Substitutions in a nanobody directed at a CdiI immunity protein

The target was a bacterial CdiI immunity protein domain-containing protein.

Target sequence: MTLEPKCEELYSFLSSEFADADFEGKSDEEVVRNTVTPNLIEWHRTIIAEGRAALNSSSFPWRTVGDYANRYFETEEDARIWLTQVLNQLELCVDSISRKNPT

Starting nanobody, numbered sequentially along the chain: QVQLVETGGGLVQPGGSLRLSCTASGFNLSIFTMNWVRQAPGKGLEWLSGIAGKRGKTYYADSVKGRFTISRDNAKNTLYLQMNSLQPDDTAVYFCAKLIVRVSGSGSRELHASYWGQGTQVTVSS

The two are predicted to dock like this:
Amino acid sequence: MTLEPKCEELYSFLSSEFADADFEGKSDEEVVRNTVTPNLIEWHRTIIAEGRAALNSSSFPWRTVGDYANRYFETEEDARIWLTQVLNQLELCVDSISRKNPT
Amino acid sequence: QVQLVETGGGLVQPGGSLRLSCTASGFNLSIFTMNWVRQAPGKGLEWLSGIAGKRGKTYYADSVKGRFTISRDNAKNTLYLQMNSLQPDDTAVYFCAKLIVRVSGSGSRELHASYWGQGTQVTVSS
Repeated sequence: MTLEPKCEELYSFLSSEFADADFEGKSDEEVVRNTVTPNLIEWHRTIIAEGRAALNSSSFPWRTVGDYANRYFETEEDARIWLTQVLNQLELCVDSISRKNPT
Repeated sequence: QVQLVETGGGLVQPGGSLRLSCTASGFNLSIFTMNWVRQAPGKGLEWLSGIAGKRGKTYYADSVKGRFTISRDNAKNTLYLQMNSLQPDDTAVYFCAKLIVRVSGSGSRELHASYWGQGTQVTVSS
């Protein structure tokens, strides 16, 4: 039996931000770029941490990631590439917003 | 186990109304993208409406916009399709479905059906 990593905030983000992108014709970059706001920086950092931990786990929940994001991946590797790119972009956006809004 | 069970079909006169229900078990449908599709006699599948993920924004095919309304009830884990002003060419088997976008290595996107129910028959005739 393999334990799945905790992904509550990651899944919330995927299902709230990515699920309608295809109906609206938005690219994944557009979804990420439009999501990050200064008042939610800590939440986005939690999402990134959960995603990185899931990618490093012994049992990456790649089908579940697809379900929450309304995405179908043919292989686990495709899902790994996709999520890695999403998290990298999210981190760049978070870092950019943090520099513009120092506390 | 994941199950989707459609109900509420039947025989109705032109101009009439029906409300279809789809009860999900094995997953929480209020956080996934859910859809209604139909298959008329001798025809392929036609996408009608979707309700997107956690935010719940709704989308409609032009053929049903203004006549059909998709909604869901989180407490009952149930998806609905309110159908008004029904016409004979709305006669079909109606399915609720969890459709997802297939992501290929080339970046191509196409719809892929994960789960669907057995369907419910709607017949519009005098």

Every structure and binding outcome here came from computation, and none from measurement.

The first mutant carried K54→R in CDR2, where the lysine hydrogen-bonded to target S12 and lay against S15, joined to it by a backbone hydrogen bond. Predicted binding was essentially unchanged, and the starting design remained the baseline. Arginine kept the backbone bond and exchanged the bond to S12 for another to S15, apparently an even trade.

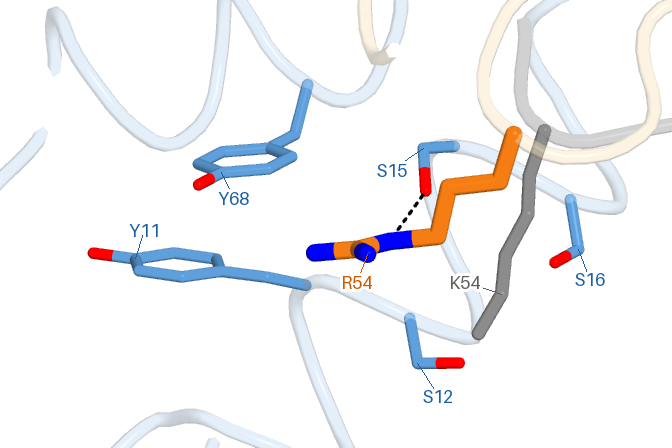
K54→R near target S12 and S15, with the old side chain gray, the new one orange and target residues blue. These views use one predicted model apiece and draw its polar contacts as dashes; the discussion ignores those that don't recur across predictions.

V101→D/V103→H replaced two CDR3 valines, of which V101 grazed target D22 and N70 and V103 had no lasting contact. The mutant underperformed in silico and was dropped. No reliable pose emerged, although an aspartate near target D22 may have met charge repulsion.

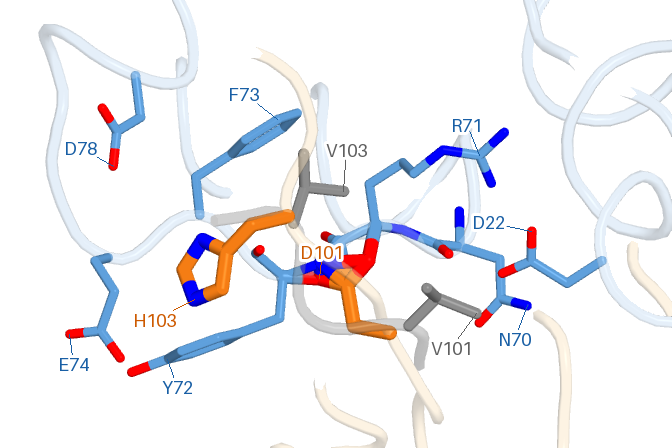
V101→D/V103→H with target D22, N70, R71 and Y72.

G53→N added a side chain to a CDR2 glycine that lightly touched target S15 and A19. Predicted affinity decreased, so glycine stayed. The mutant could not be placed with confidence; possibly the loop needed the small size or backbone freedom of glycine.

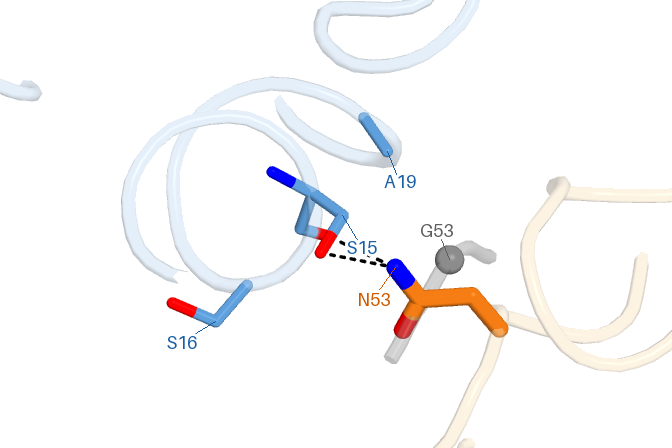
G53→N beside target S15, S16 and A19.

G50→M/A52→M/Y59→L/H112→F mainly altered the surroundings of target F23. Binder G50 brushed that ring, A52 and Y59 packed against it and target D20, and Y59 also hydrogen-bonded to target E24. Binder H112 rested on target Y72. The mutant was far inferior by the score and was discarded. Its pose was uncertain, but crowding by the methionines and loss of the tyrosine's ring and hydroxyl were plausible causes.

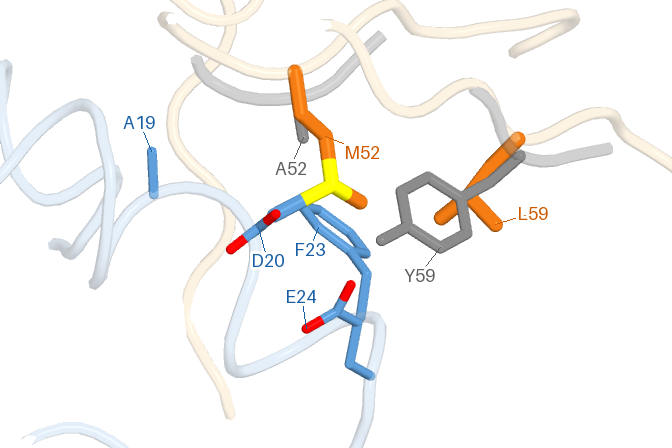
A52→M/Y59→L among target D20, F23 and E24.

K54→H/L99→S/V101→F/R109→E changed the lysine beside target S12 and S15, along with three CDR3 residues in faint contact with target D22, N70 or both. Predicted binding was reduced, and the baseline stood. Without a dependable model of the complex, the loss could not be traced to any one substitution.

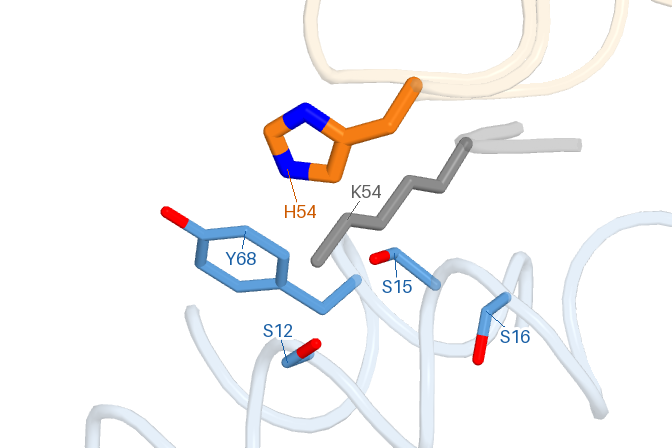
K54→H near target S12, S15 and S16.

In I31→V/F32→L/K54→R/V101→I, each residue kept its broad chemical character. In CDR1, I31 had touched target Y68, and F32 both D67 and Y68. Binder K54 had engaged target S12 and S15, while V101 skimmed target D22 and N70. This mutant outperformed the starting design in silico and became the baseline.

The smaller CDR1 residues kept their partners, and R54 bonded to target S15 as it had on its own. Binder I101 now packed against target D22 and formed a backbone hydrogen bond with Y72. Binder K98 traded its salt bridge with target D67 for hydrogen bonds to that residue's backbone and to N70. Since K54→R alone had been neutral, the gain probably arose among the other three substitutions, perhaps through closer seating of CDR3.

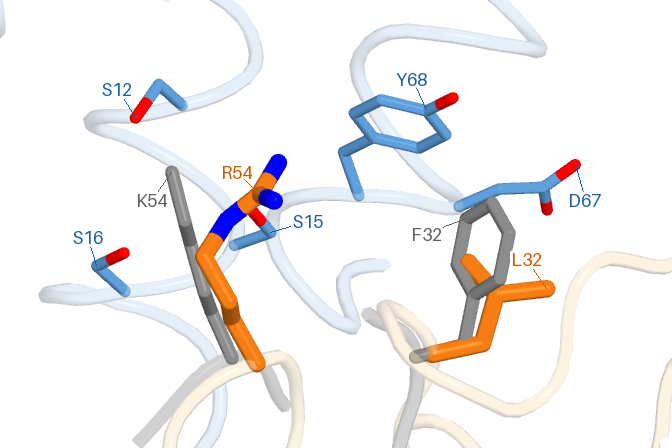
F32→L/K54→R with target S12, S15, D67 and Y68.

A52→Y put an aromatic ring in place of the CDR2 methyl group that lay against target D20 and F23. Predicted affinity decreased, and alanine was retained. Tyrosine reached the same partners, but binder T33 lost its hydrogen bond to the backbone of target A19 and its contact with F23. The added bulk seemed to disturb a neighboring part of the interface.

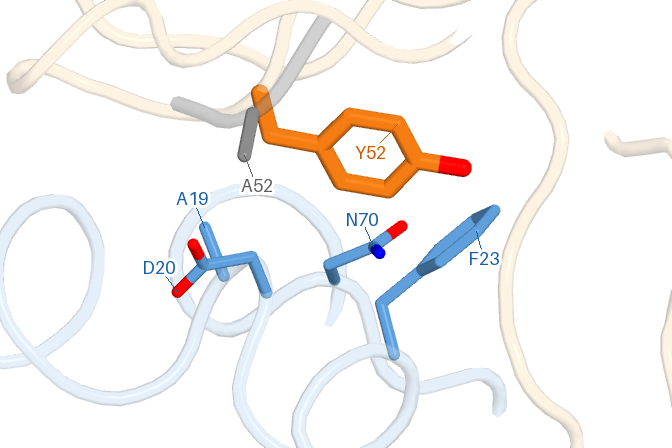
A52→Y beside target A19, D20 and F23.

R102→Y replaced a CDR3 arginine that lay on target Y72 and formed a salt bridge with E74. By the score, the mutant was about level with the baseline, which was kept. Tyrosine found no stable partner, suggesting that the arginine's contacts had contributed little in this setting.

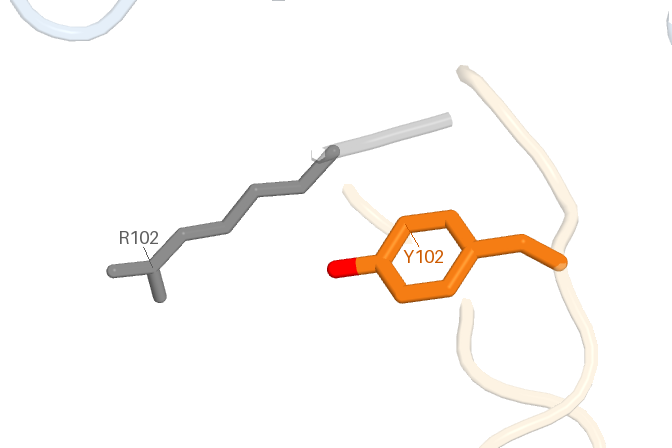
R102→Y, with the old binder laid onto the new pose and no target residue close enough to draw.

A113→V/S114→V changed two CDR3 residues, neither in persistent contact with the target. Predicted binding was improved, and both valines entered the baseline. V114 packed against target Y72 and binder I101 reached target F23, while V113 still made no steady contact. Added nonpolar contact may have helped, as may the preference of β-branched residues for an extended backbone, but the two substitutions were not tested separately.

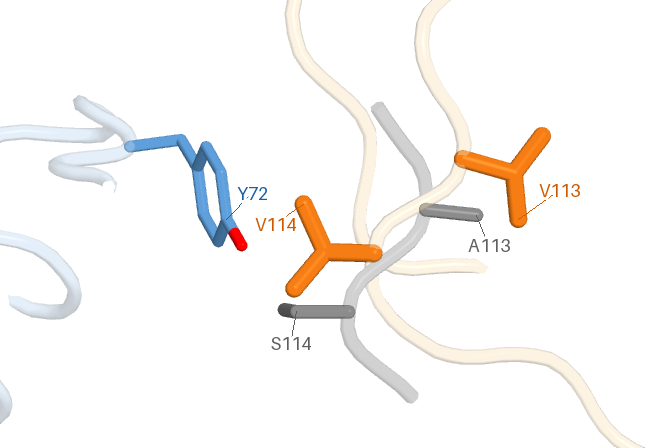
A113→V/S114→V with target Y72.

F27→R/R102→F involved a CDR1 phenylalanine that just reached target D67 and an arginine that, in this baseline, had no settled partner. The pair was inferior by the score and was not kept. Binder R27 gained a salt bridge with target D67, and F102 stayed unengaged. These contacts did not explain the decline, though F27 may have supported the fold of its own loop.

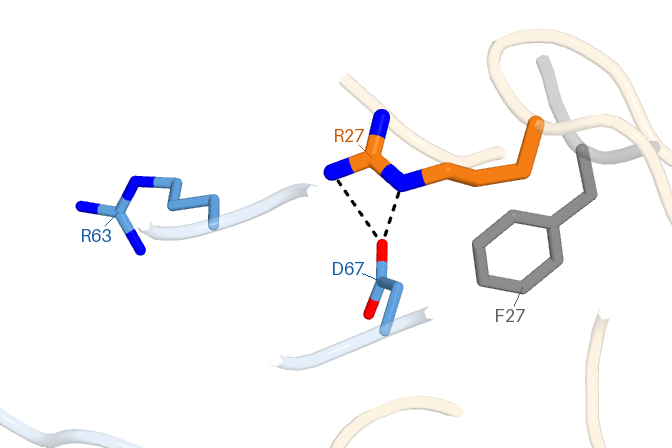
F27→R near target R63 and D67.

I100→D introduced a charge where a CDR3 isoleucine lay along target N70, R71 and Y72. Predicted affinity increased, making this mutant the baseline. Aspartate kept those contacts despite the like charge of target D67 nearby. Binder I101 gained backbone hydrogen bonds with target N70 and Y72, and binder R102 returned to Y72. In exchange, binder Y59 lost a hydrogen bond to target D20, and the recently gained packing by I101 and V114 disappeared. Aspartate may have favored a loop shape that allowed the two backbones to pair, outweighing these costs.

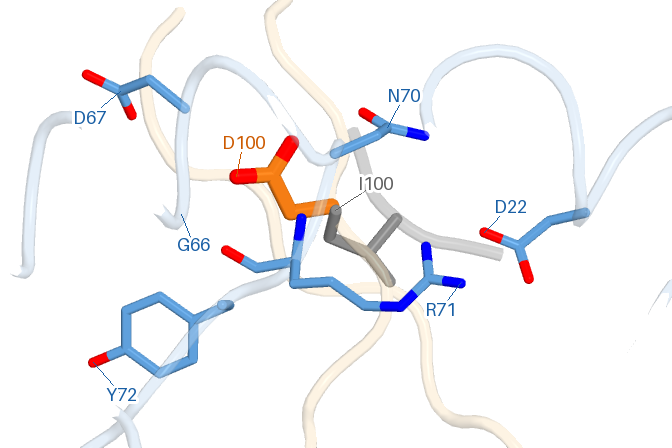
I100→D among target D67, N70, R71 and Y72.

A52→T/D100→L altered the alanine against target D20 and F23 and the aspartate along target N70 to Y72. The mutant underperformed by a wide margin in silico and was set aside. Both positions kept their packing, and new polar contacts appeared, including those from binder T52 and K57 to target D20. However, binder T33 lost its bond to target A19, and binder Y59 no longer packed against D20. The same T33 bond had broken with A52→Y, again suggesting little spare room at position 52.

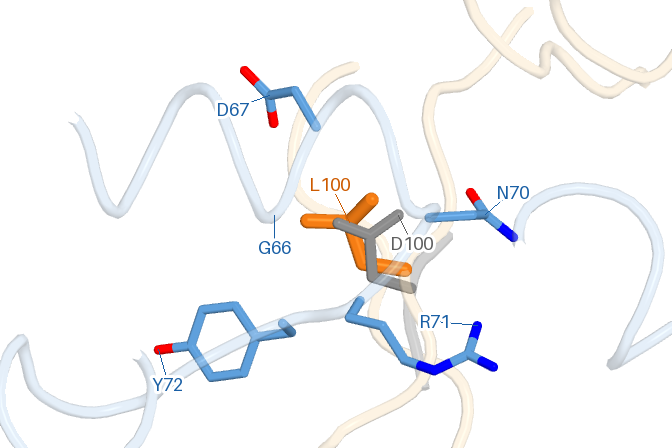
D100→L, from the double mutant, with target D67, N70, R71 and Y72.

I101→L/R109→E changed two partners of target D22. I101 packed against it while pairing with the backbone of target N70 and Y72, and R109 formed a salt bridge with it while lying near the positive target R71. Predicted binding was about unchanged, so neither substitution was adopted. Leucine preserved the backbone bonds and shifted its packing to R71, whereas glutamate made no lasting contact. The salt bridge appeared dispensable, unless a regained bond from binder Y59 to target D20 or another change offset its loss.

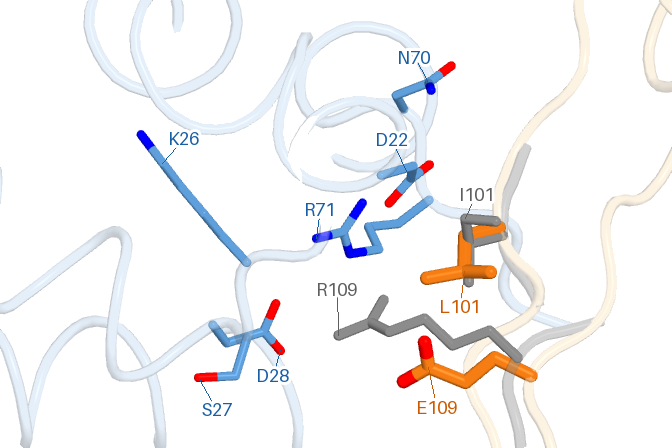
I101→L/R109→E near target D22, N70 and R71.

V31→I/R102→V/V103→I/R109→A spanned CDR1 and CDR3. V31 touched target Y68, and the arginines formed salt bridges with target E74 and D22. V103 by now nestled against target R71, F73 and W82, with a backbone bond to Y72. Predicted affinity decreased sharply, and the baseline held. Both salt bridges vanished, V102 only grazed the target, and I103 no longer touched W82, although I31 still met Y68. As each arginine had earlier been replaced without evident cost, their combined loss or a poorer fit at 103 may have been responsible.

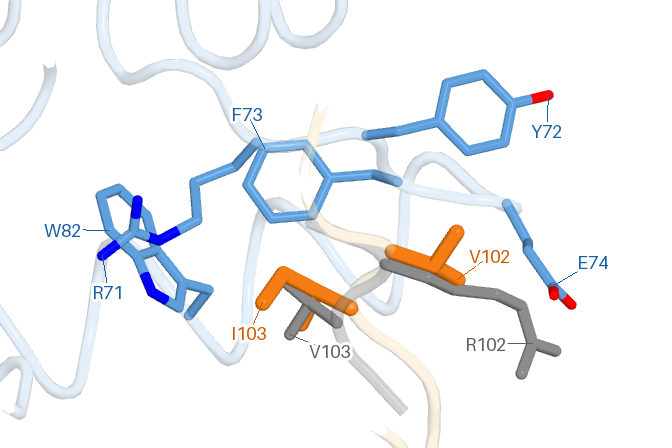
R102→V/V103→I with target Y72, F73, E74 and W82.

T33→H/R54→M replaced a CDR1 threonine that bonded to the backbone of target A19 and touched F23 and N70, together with the arginine bonded to target S15. Predicted binding was greatly reduced, and the mutant was rejected. Histidine retained the threonine's contacts, and methionine lay against target S12 and S15, hydrogen-bonding only through its backbone. Some hydrogen bonds formed elsewhere, but binder A52 parted from target F23 and binder V103 from target W82. The larger histidine may have shifted the fit, though a cost from methionine could not be excluded.

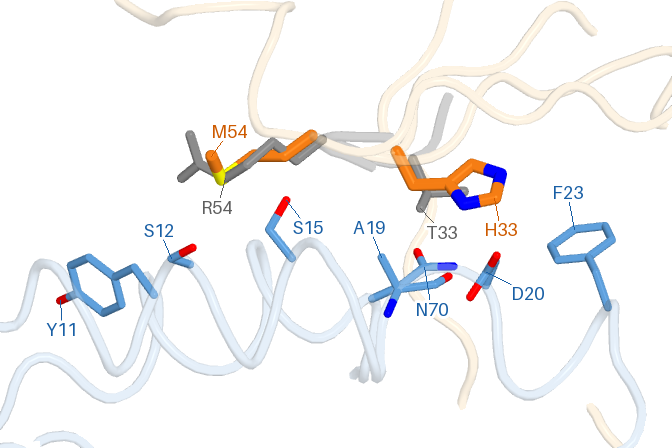
T33→H/R54→M among target S12, S15, A19 and F23.

D100→L, on its own, removed the charge near target D67 from the residue lying along target N70, R71 and Y72. It was inferior to the baseline by the score, and aspartate stayed. Leucine packed against the same residues, so the contacts offered no explanation. The loss was smaller than with A52→T/D100→L, implying that threonine at 52 had carried a cost of its own.

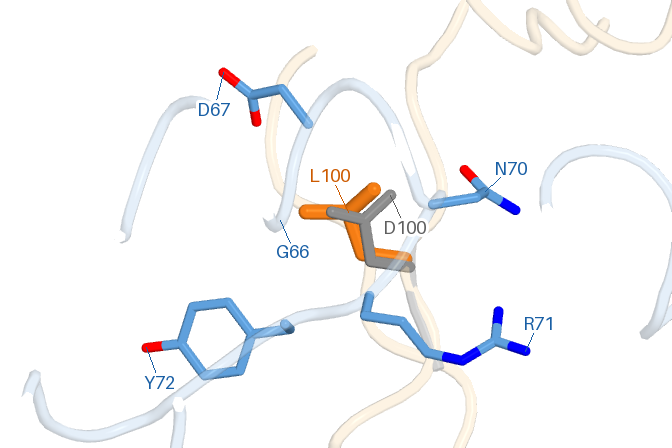
D100→L alone beside target D67, N70, R71 and Y72.

The best design overall carried I31→V/F32→L/K54→R/I100→D/V101→I/A113→V/S114→V. It was far superior to the starting nanobody by the score, and its interface was predicted with moderate confidence.

Final sequence: QVQLVETGGGLVQPGGSLRLSCTASGFNLSVLTMNWVRQAPGKGLEWLSGIAGRRGKTYYADSVKGRFTISRDNAKNTLYLQMNSLQPDDTAVYFCAKLDIRVSGSGSRELHVVYWGQGTQVTVSS

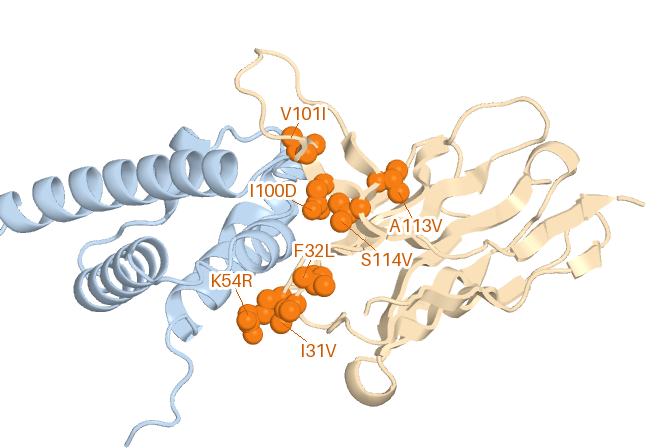
The whole final complex, with the target pale blue, the binder pale orange and side chains that differ from the start as orange spheres.

The predictions favored a binder that fitted closely around target F23, with aromatic W47 and Y59, small residues at 52 and 53, and a compact T33 bonded to the backbone of target A19. Modest aliphatic residues at binder 31 and 32 sufficed to cover target Y68. Lysine or arginine served at 54 beside target S15, and the unvaried binder R55 and K57 paired with target E17 and E24.

In CDR3, the predictions favored backbone pairing with target N70 and Y72, with aspartate at 100 and isoleucine or leucine at 101. Binder K98 added hydrogen bonds, V103 reached target F73 and W82, and valines at 113 and 114 helped as a pair. Changes to avoid were larger residues at 52 or 53 and an aliphatic residue in place of D100. Less certainly, because they were tested only in combination, the predictions also disfavored arginine at 27, added bulk at 33 or 103, and removal of both R102 and R109.